The target was the ATP synthase epsilon chain from Hippea.

Target sequence: MPLNCSIVTPSKSIFEGKIEYISAPGQVGEFGVLPGHESFVTVLDVGIIDVHIADNDKKRYLIVGGYFEITEDNIVVIADDVLSKEEINIEEAKEKLQEYKNELSSLKQGDANYELIRRKVKTYEKMLELTS

Starting antibody Fv, with its heavy (H:) and light (L:) chains each numbered sequentially: VH: EVQLQQSGPELVQPGASVKISCKTSGYSFRYTIMHWVKQSHGKSLEWIGGILPLFDYTSYKQSFKDKATLTVDKSSSTAYMELNSLTSEDSAVYYCATTAFAYWGQGTLVTVSA VL: DILLTQSPAILSVSPGERVSFSCRASQSVDNDLHWFQQRINGSPRLLIEYASKLASGIPSRFSGSGSGTDFTLTINSVESEDIADYYCQQLYSSPYTFGSGTKLEIK

The two are predicted to dock like this:
């Protein structure tokens, strides 16, 4: 049986369809799901979701945090924000990455904005990874 | 077997509201987006919006944001679309559809009389 | 909004003929282009997913091809039960949109 997959944000649907496989950025590392997988729920980190529709047919998205649930071969991904590679300006992303890296280097773990800036750095790093 | 059973035809006056139901069975209602589609007589299909029952997340085509309201009753696996402030331009057949449009209801005819 | 243009508006064929339906998108929709059949007084019926994947329970005489902006639905040998309107739909970007349709008739 195929997996049914929906990827949504609070404001729009990003992907909906039958798929063969999905991989996602978990809090402790990337994980993958095939048909027949046991049910589970997890929180997603910033990273890339790979959606495999068929052999040689996949779609890739940058997820900026979210929620992943699989139940009886139905997958729901709830993301705070989602980007595709077509939505990324590579030059702007390189500039923003450097700006946030510089800002992060002036912060200590525990500062009010440390985690926010760290996640921005990771987000732009993943943006460049998605476009490569 | 997936089934989507819509409520029957509606004949209503301008300015009124109507609430169409789509009762479902045979699939994971909570985890699957329900879409609503309008088809005016002799015209193509127009996506109105969708709702994910798990968290009641809705998405609407901009032109329908003030016209349609999508809701669900998870306990009865039933989706609803309410259309408000009806005009003759709202006369159409309305469909519910789910599972990336693989399954469709039979349609509900709404006629707005003069 | 992504506009889907279907041509021609009407196709008239005899049983057994090969027929092709055209759908063009105003911008790339990758392979998120899907085809539907709607018989008179019926609901839309999914025929083709992801431009070329035959939907469950659909006869093999139906096929789809294309990617990006140009897509084709083909019926290899038309049968009388294929008399219907045919629509393309994109699921690439919200709001989802449908083409204007092509009516298939018997001569």
């Amino acid at each position: 049986m195929p997996l049914n997959c929906s990827i949504v944000t609070p404001s729009k649907s990003i992907f909906e369809g039958k798929i063969e496989y999905i991989s996602a950025p978990g809090q402790v590392g990337e994980f993958g799901v095939l048909p027949g997988h046991e049910s589970f729920v997890t929180v997603l980190d910033v990273g890339i979701i790979d959606v495999h529709i068929a052999d040689n047919d996949k779609k890739r998205y940058l997820i900026v945090g979210g929620y992943f649930e699989i139940t009886e071969d139905n997958i729901v991904v709830i993301a705070d924000d989602v980007l595709s590679k077509e939505e990324i300006n590579i030059e702007e992303a390189k500039e923003k990455l450097q700006e946030y890296k510089n800002e992060l280097s002036s912060l200590k773990q525990g500062d009010a904005n440390y985690e926010l800036i760290r996640r921005k750095v990771k987000t732009y790093e993943k943006m460049l990874e998605l476009t490569s | 077997e997936v089934q989507l059973q819509q409520s029957g035809p509606e004949l209503v006056q301008p300015g009124a509201s109507v609430k169409i139901s789509c009762k479902t069975s045979g699939y994971s209602f909570r985890y699957t987006i329900m879409h609503w589609v309008k088809q005016s007589h002799g015209k193509s299909l127009e996506w109105i919006g969708g709702i994910l029952p798990l968290f009641d997340y809705t998405s609407y085509k901009q032109s329908f944001k003030d016209k349609a309201t999508l809701t669900v009753d998870k306990s009865s696996s039933t989706a609803y679309m309410e259309l408000n402030s009806l005009t003759s331009e709202d006369s159409a057949v309305y469909y519910c559809a789910t599972t990336a449009f693989a399954y469709w209801g039979q349609g509900t005819l709404v006629t707005v009389s003069a | 909004d992504i506009l889907l243009t279907q041509s021609p508006a009407i196709l008239s064929v005899s049983p057994g003929e090969r027929v092709s339906f055209s759908c063009r998108a105003s911008q790339s929709v990758d392979n998120d282009l899907h085809w539907f059949q709607q018989r008179i007084n019926g609901s839309p019926r999914l025929l083709i997913e992801y431009a070329s994947k035959l939907a469950s329970g659909i006869p093999s005489r139906f096929s789809g091809s294309g990617s990006g902006t140009d897509f084709t639905l083909t019926i290899n040998s038309v049968e009388s039960e294929d008399i219907a309107d045919y629509y393309c739909q994109q699921l690439y970007s919200s709001p989802y949109t449908f083409g204007s349709g092509t009516k298939l008739e018997i001569k």

All structures and binding effects described here were computed, and only experiments could confirm them.

The first variant changed H:Ser28 to Thr and H:Phe55 to Tyr, and it was predicted to bind better than the starting design. In CDR-H1, serine had hydrogen-bonded to the target's Asn74, and threonine kept that bond while also reaching Glu72. In CDR-H2, phenylalanine had rested against the target's Tyr67 and Ile78. Tyrosine stayed on Ile78 but traded Tyr67 for Glu69, with which it formed a hydrogen bond, while H:Tyr31 lost its packing against that glutamate. Hydroxyl groups are good partners for carboxylates, so either mutation could have helped. Both were carried forward in the incumbent, the best design so far.

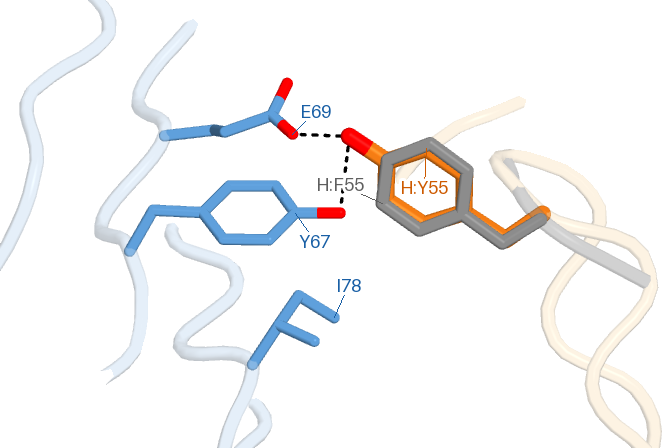
H:Phe55 to Tyr beside the target's Tyr67, Glu69 and Ile78, with the old side chain in gray, the new one in orange and target residues in blue. Throughout, dashed lines are the polar contacts of just the one model drawn; the discussion ignores those that don't recur across predictions.

Changing H:Ala100 to Leu together with L:Tyr96 to Phe gave a variant predicted to bind far worse than the incumbent. The alanine, in CDR-H3, had sat against the target's Glu16 and hydrogen-bonded to it through its own backbone. The tyrosine, in CDR-L3, had bonded to the target's Ser13. The variant could not be placed reliably on the target, so its contacts were unknown. Leucine may have been too bulky, and phenylalanine lacks the hydroxyl needed for the Ser13 bond, but the two effects could not be separated.

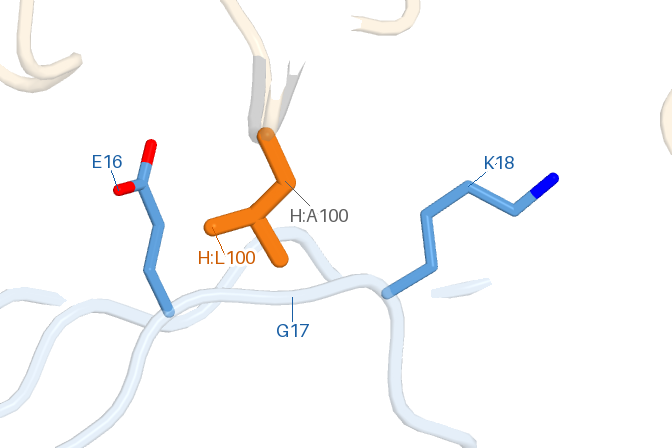
H:Ala100 to Leu, overlaid on the earlier design's pose, near the target's Glu16, Gly17 and Lys18.

A variant with L:Tyr50 to Ser and L:Tyr96 to Val was also predicted to bind far worse. In CDR-L2, L:Tyr50 had laid its ring against the target's Phe15 and Ile53 and hydrogen-bonded to the backbone of Lys18. Again, no trustworthy arrangement of the complex emerged. Serine offers little surface to a hydrophobic patch, and valine has no polar side chain for the target's Ser13, so both losses were plausible causes.

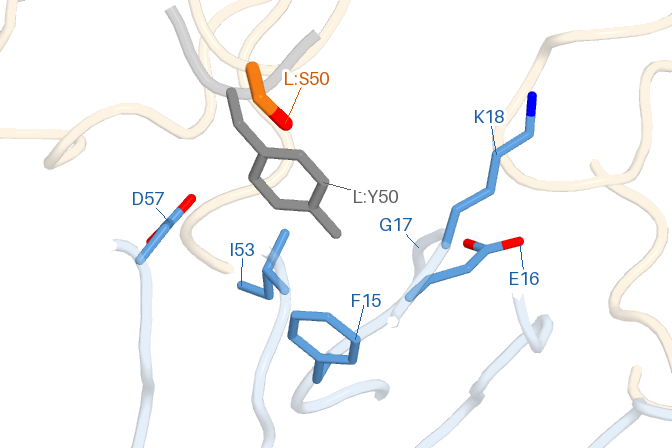
L:Tyr50 to Ser, with the target's Phe15 through Lys18, Ile53 and Asp57.

With the single mutation H:Tyr31 to Arg, the design was predicted to bind worse. This CDR-H1 tyrosine had hydrogen-bonded to the target's Thr71 and lain across Thr71, Asn74 and Val76. Arginine still touched Thr71 and Val76, formed a salt bridge with Glu69 and bonded to Asn74 through its backbone. However, the Thr71 hydrogen bond disappeared, and both H:Leu52 and H:Leu54 came away from Val76. An exposed salt bridge competes with water, and here it apparently could not repay the loss of a flat ring and the packing around it.

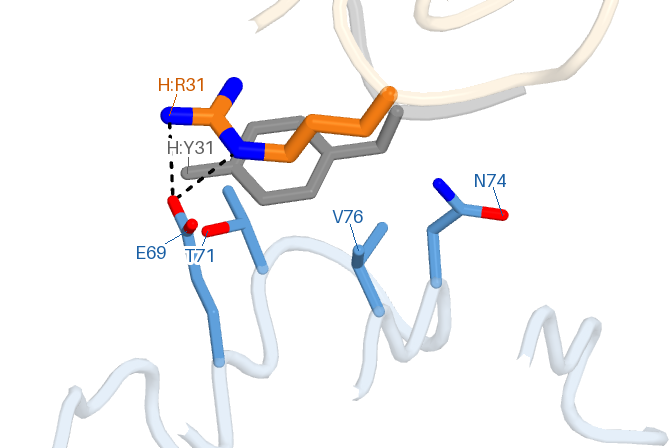
H:Tyr31 to Arg among the target's Glu69, Thr71, Asn74 and Val76.

The pairing of H:Thr32 to His with L:Glu49 to Asp was predicted to bind about as well as the incumbent. The CDR-H1 threonine had only grazed the target's Asn74, whereas histidine hydrogen-bonded to it and also met Asn4. In the light-chain framework, the shorter aspartate lost the salt bridge that glutamate had made with the target's Lys18. Elsewhere, L:Asp32 gained a salt bridge to Lys59 and H:Tyr31 settled against Glu69, but H:Thr28 lost its bond to Glu72, H:Tyr55 lost its bond to Glu69, and H:Leu52 left Val76. The gains and losses may have cancelled, and neither mutation was kept.

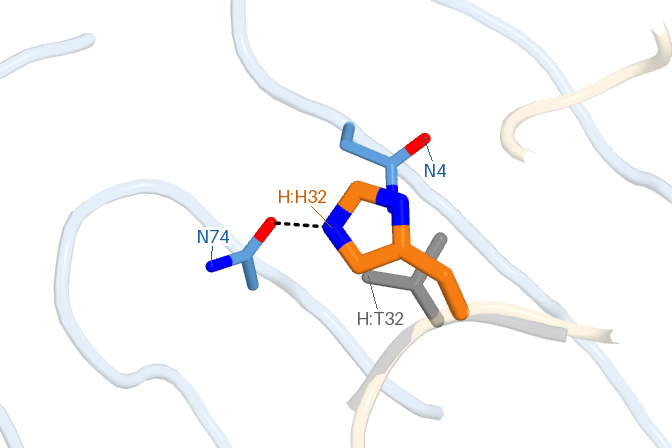
H:Thr32 to His next to the target's Asn4 and Asn74.

Predicted binding was likewise little changed by H:Leu54 to Ala with L:Tyr50 to Trp. Alanine gave up the CDR-H2 leucine's contact with the target's Val76, although H:Tyr55 now touched that valine, and H:Thr28 and H:Tyr31 added packing against Asn74 and Glu69, respectively. Tryptophan still covered the target's Phe15 and Ile53 and extended to Lys59, without the bond to the Lys18 backbone. This suggested that a different large aromatic could serve at L:50, at least in this combination. The incumbent stayed.

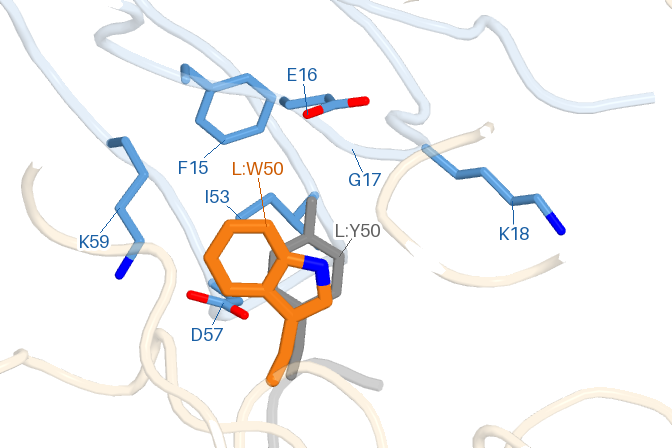
L:Tyr50 to Trp, with the target's Phe15 through Lys18, Ile53, Asp57 and Lys59.

On its own, H:Ala100 to Val was predicted to bind worse. Valine touched the target's Gly17 as well as Glu16, but the backbone hydrogen bond to Glu16 was gone. L:Tyr50 also lost contact with Phe15, while H:Tyr31 gained contact with Glu69. The likely explanation was a shortage of room, with the branched side chain nudging CDR-H3 and its neighbours out of position. Crowding would also fit the earlier result with leucine.

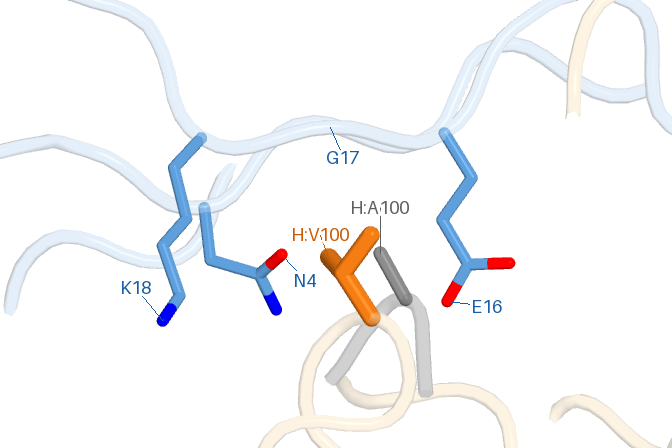
H:Ala100 to Val beside the target's Asn4, Glu16, Gly17 and Lys18.

Mutating H:Ser59 to Asn made no appreciable difference to predicted binding. The CDR-H2 serine had only brushed the target's Ser11 and Lys12, and asparagine added an equally faint contact with Ser13. The longer polar side chain found no firm partner, and serine was retained.

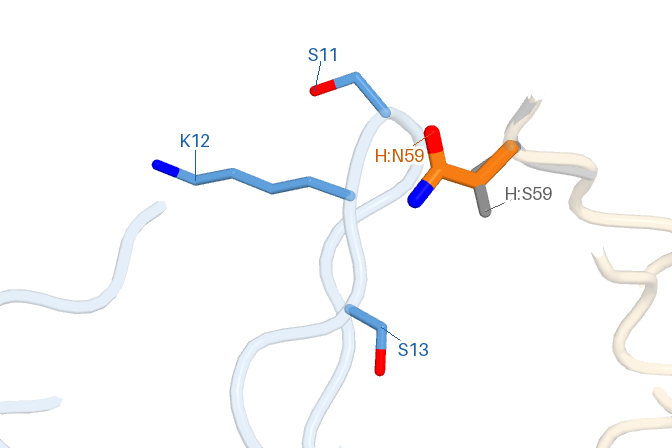
H:Ser59 to Asn near the target's Ser11, Lys12 and Ser13.

The variant carrying H:Thr32 to Asn was predicted to bind better. Asparagine turned threonine's marginal contact with the target's Asn74 into a hydrogen bond, and the adjacent H:Tyr31 gained packing against Glu69 and Ile70. An amide can both donate and accept hydrogen bonds, which makes it a natural partner for another asparagine. Histidine had reached Asn74 too, but alongside a second mutation and several lost contacts. Here the benefit could be assigned to one change, and H:Asn32 joined the incumbent.

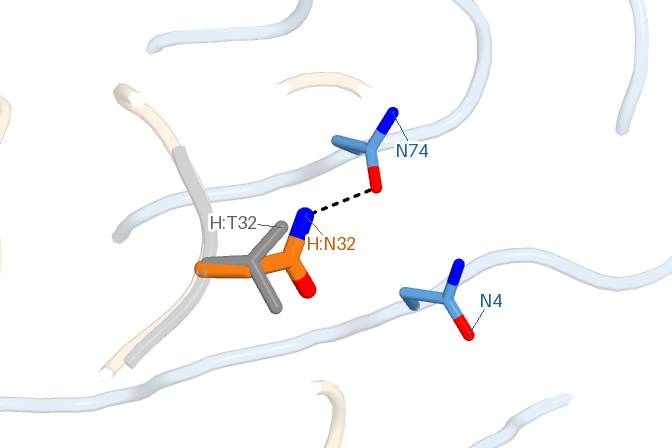
H:Thr32 to Asn with the target's Asn4 and Asn74.

Combining H:Tyr55 to Ser with L:Tyr50 to Gly produced a design predicted to bind worse. Serine lost the tyrosine's hold on the target's Glu69 and scarcely reached Ile78, while glycine left Phe15, Ile53 and the Lys18 backbone without their partner. H:Tyr57 shifted from the target's Thr9 and Ile78 toward Ser11 and Lys12, H:Leu52 picked up Val8, and L:Asn31 lost its bond to Lys59. The new contacts apparently did not make up for the missing rings, though the cost of each mutation remained unknown.

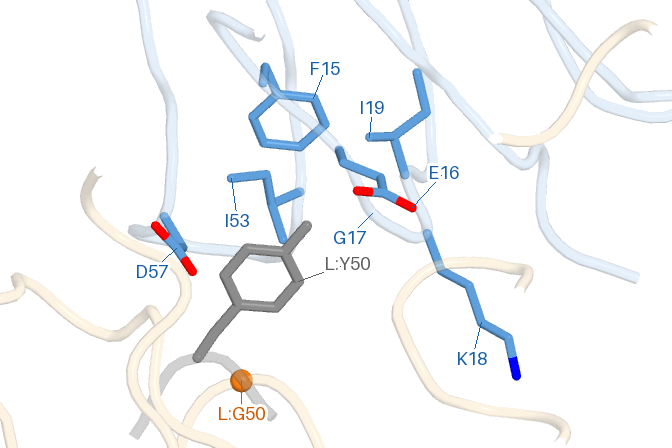
L:Tyr50 to Gly, with the target's Phe15 through Ile19, Ile53 and Asp57.

When H:His35 to Asn was paired with H:Tyr57 to Glu, the variant was predicted to bind far worse. The CDR-H1 histidine had pressed against the target's Glu16 and hydrogen-bonded to it, and the CDR-H2 tyrosine had covered Val8, Thr9, Pro10 and Ile78. No dependable model of this complex was obtained. Asparagine may have been too short to reach Glu16, and glutamate would have put a charge against a largely nonpolar surface. Either could have accounted for the result.

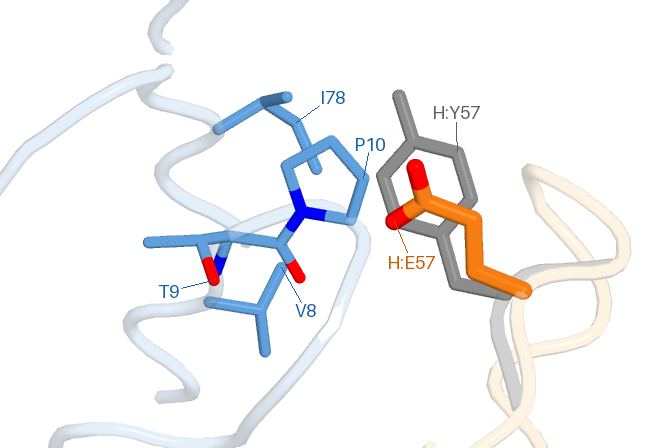
H:Tyr57 to Glu, overlaid on the earlier design's pose, beside the target's Val8, Thr9, Pro10 and Ile78.

The variant with H:Thr28 to His and H:Tyr31 to Val was predicted to bind far worse as well. Histidine kept the hydrogen bond to the target's Glu72 but lost the one to Asn74, which it still touched. H:Tyr31 had by now been bonding to Glu69 and Thr71 while lying across Glu69, Ile70, Thr71, Asn74 and Val76, and valine retained only Val76. H:Leu52 and H:Leu54 left Val76, and H:Tyr55 lost its bond to Glu69, despite a new salt bridge from H:Arg30 to that glutamate. The same leucines had come away with arginine at H:31, which suggested that the tyrosine also supported its neighbours' packing.

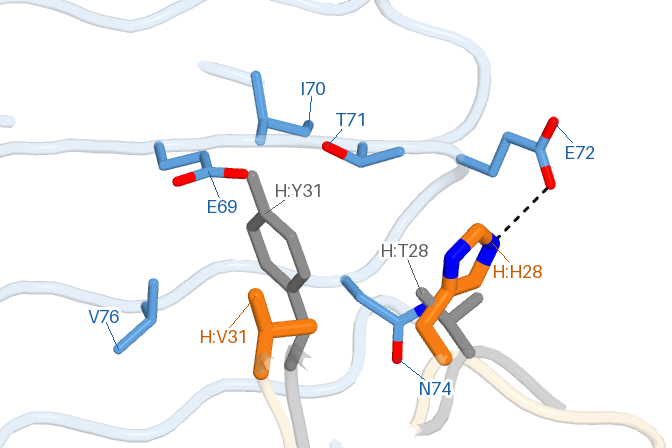
H:Tyr31 to Val and H:Thr28 to His, with the target's Glu69 through Glu72, Asn74 and Val76.

Two CDR-L3 mutations, L:Ser94 to Glu and L:Tyr96 to Arg, together gave a variant predicted to bind better. Serine had made no lasting contact, whereas glutamate lay against the target's Lys12 and Ser13 and hydrogen-bonded to the Ser13 backbone. Arginine preserved tyrosine's bond to Ser13 and added a salt bridge to Glu16. H:Ser59 also gained a bond to the backbone of the target's Ser11. Unlike the phenylalanine and valine tried earlier, arginine could donate hydrogen bonds, and its charge complemented Glu16. The credit could not be divided, and both mutations entered the incumbent.

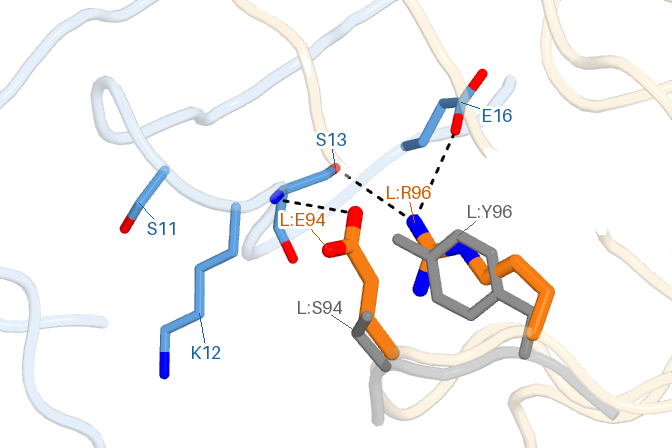
L:Tyr96 to Arg and L:Ser94 to Glu, with the target's Ser11, Lys12, Ser13 and Glu16.

Introducing H:Ile33 to Thr and H:His35 to Arg led to a design predicted to bind far worse. In CDR-H1, threonine kept only a trace of isoleucine's contact with the target's Glu16. The new arginine replaced histidine's hydrogen bond with a salt bridge to Glu16 and also bonded to Ser13. However, L:Arg96 lost its own salt bridge to Glu16, while gaining a bond to the Ser13 backbone. H:Ser59 lost its bond to Ser11, and H:Thr28 its packing against Asn74. The arginines seemed to compete for the same glutamate, and the reduced cover from H:33 may have added to the cost.

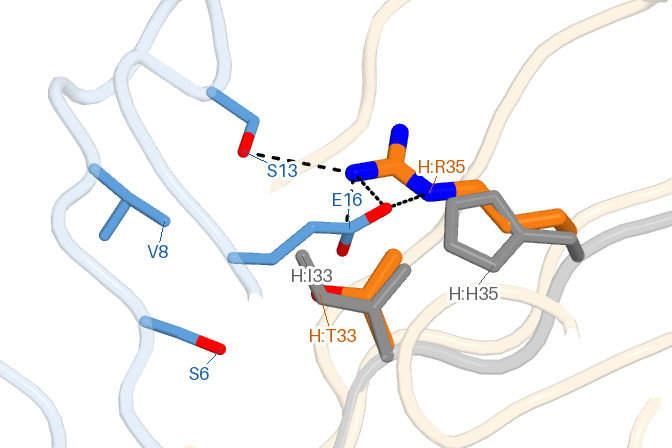
H:His35 to Arg and H:Ile33 to Thr near the target's Ser6, Val8, Ser13 and Glu16.

The charge reversal L:Glu94 to Lys was, by itself, predicted to bind far worse. Lysine still touched the target's Lys12 but lost both the packing against Ser13 and the bond to its backbone. A lysine side chain cannot accept a hydrogen bond as a carboxylate does, and its positive charge was probably unwelcome near the target's Lys12 and the binder's own L:Arg96.

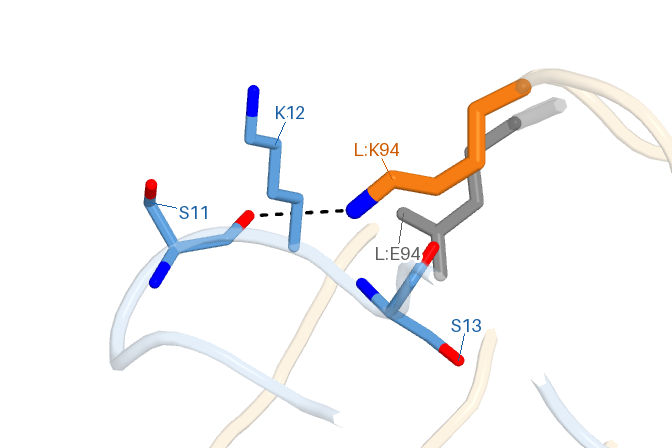
L:Glu94 to Lys beside the target's Ser11, Lys12 and Ser13.

A variant combining H:Thr28 to Asn with H:Ala100 to Thr was predicted to bind worse. Asparagine stayed against the target's Asn74 but lost threonine's hydrogen bonds to it and to Glu72. At H:100, threonine kept the backbone bond to Glu16 and reached Gly17, and H:Thr99 gained contact with Glu16. Meanwhile, H:Ile33 left Glu16, H:Tyr31 left Ile70, and L:Tyr50 left Phe15, as it had with valine at H:100. That recurrence suggested that a branched residue there disturbed its surroundings even when the backbone bond survived, although the H:28 mutation could also have contributed. Neither was kept.

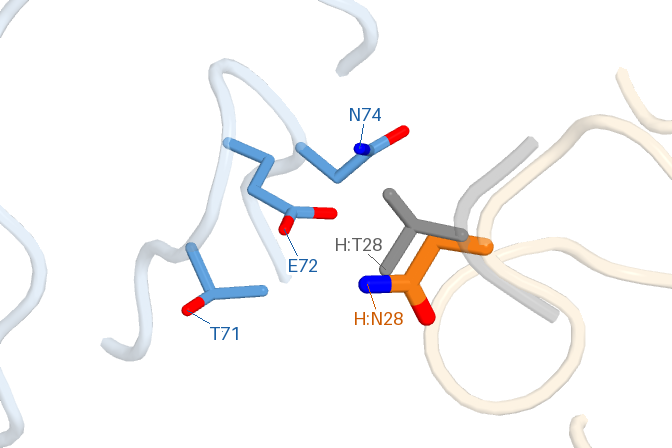
H:Thr28 to Asn with the target's Thr71, Glu72 and Asn74.

The best design overall carried H:Ser28 to Thr, H:Thr32 to Asn, H:Phe55 to Tyr, L:Ser94 to Glu and L:Tyr96 to Arg. It was predicted to bind far better than the starting design, and its interface was modelled with confidence.

Final sequences: VH: EVQLQQSGPELVQPGASVKISCKTSGYTFRYNIMHWVKQSHGKSLEWIGGILPLYDYTSYKQSFKDKATLTVDKSSSTAYMELNSLTSEDSAVYYCATTAFAYWGQGTLVTVSA VL: DILLTQSPAILSVSPGERVSFSCRASQSVDNDLHWFQQRINGSPRLLIEYASKLASGIPSRFSGSGSGTDFTLTINSVESEDIADYYCQQLYSEPRTFGSGTKLEIK

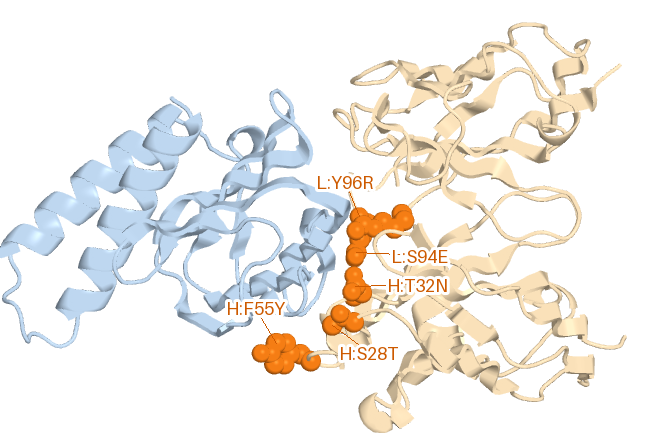
The whole final complex, with the target in pale blue, the binder in pale orange and the side chains that differ from the start as orange spheres.

For this target, the predictions favored aromatic rings over the nonpolar parts of its strands, with well-placed polar groups around them. H:Tyr31 and H:Tyr55 combined packing with hydrogen bonds across the target's Glu69, Thr71, Val76 and Ile78, while H:Leu52 and H:Tyr57 covered the surface around Val8. The target's Phe15 and Ile53 suited a large aromatic at L:50, and its Glu72 and Asn74 suited compact polar partners, H:Thr28 and H:Asn32. Around the target's Glu16, the favored arrangement was a small H:Ala100, with H:Ile33, H:His35 and a single arginine at L:96. An acidic L:Glu94 fitted beside the target's Lys12 and Ser13, and L:Glu49 and L:Asp30 met its Lys18 and Lys59.

The predictions argued most directly against enlarging H:100, replacing the ring at H:31 and putting a positive charge at L:94. With less certainty, since these mutations came in pairs, they also disfavored small residues at L:50 or H:55, a charge at H:57, a nonpolar side chain at L:96, and a second arginine competing for the target's Glu16.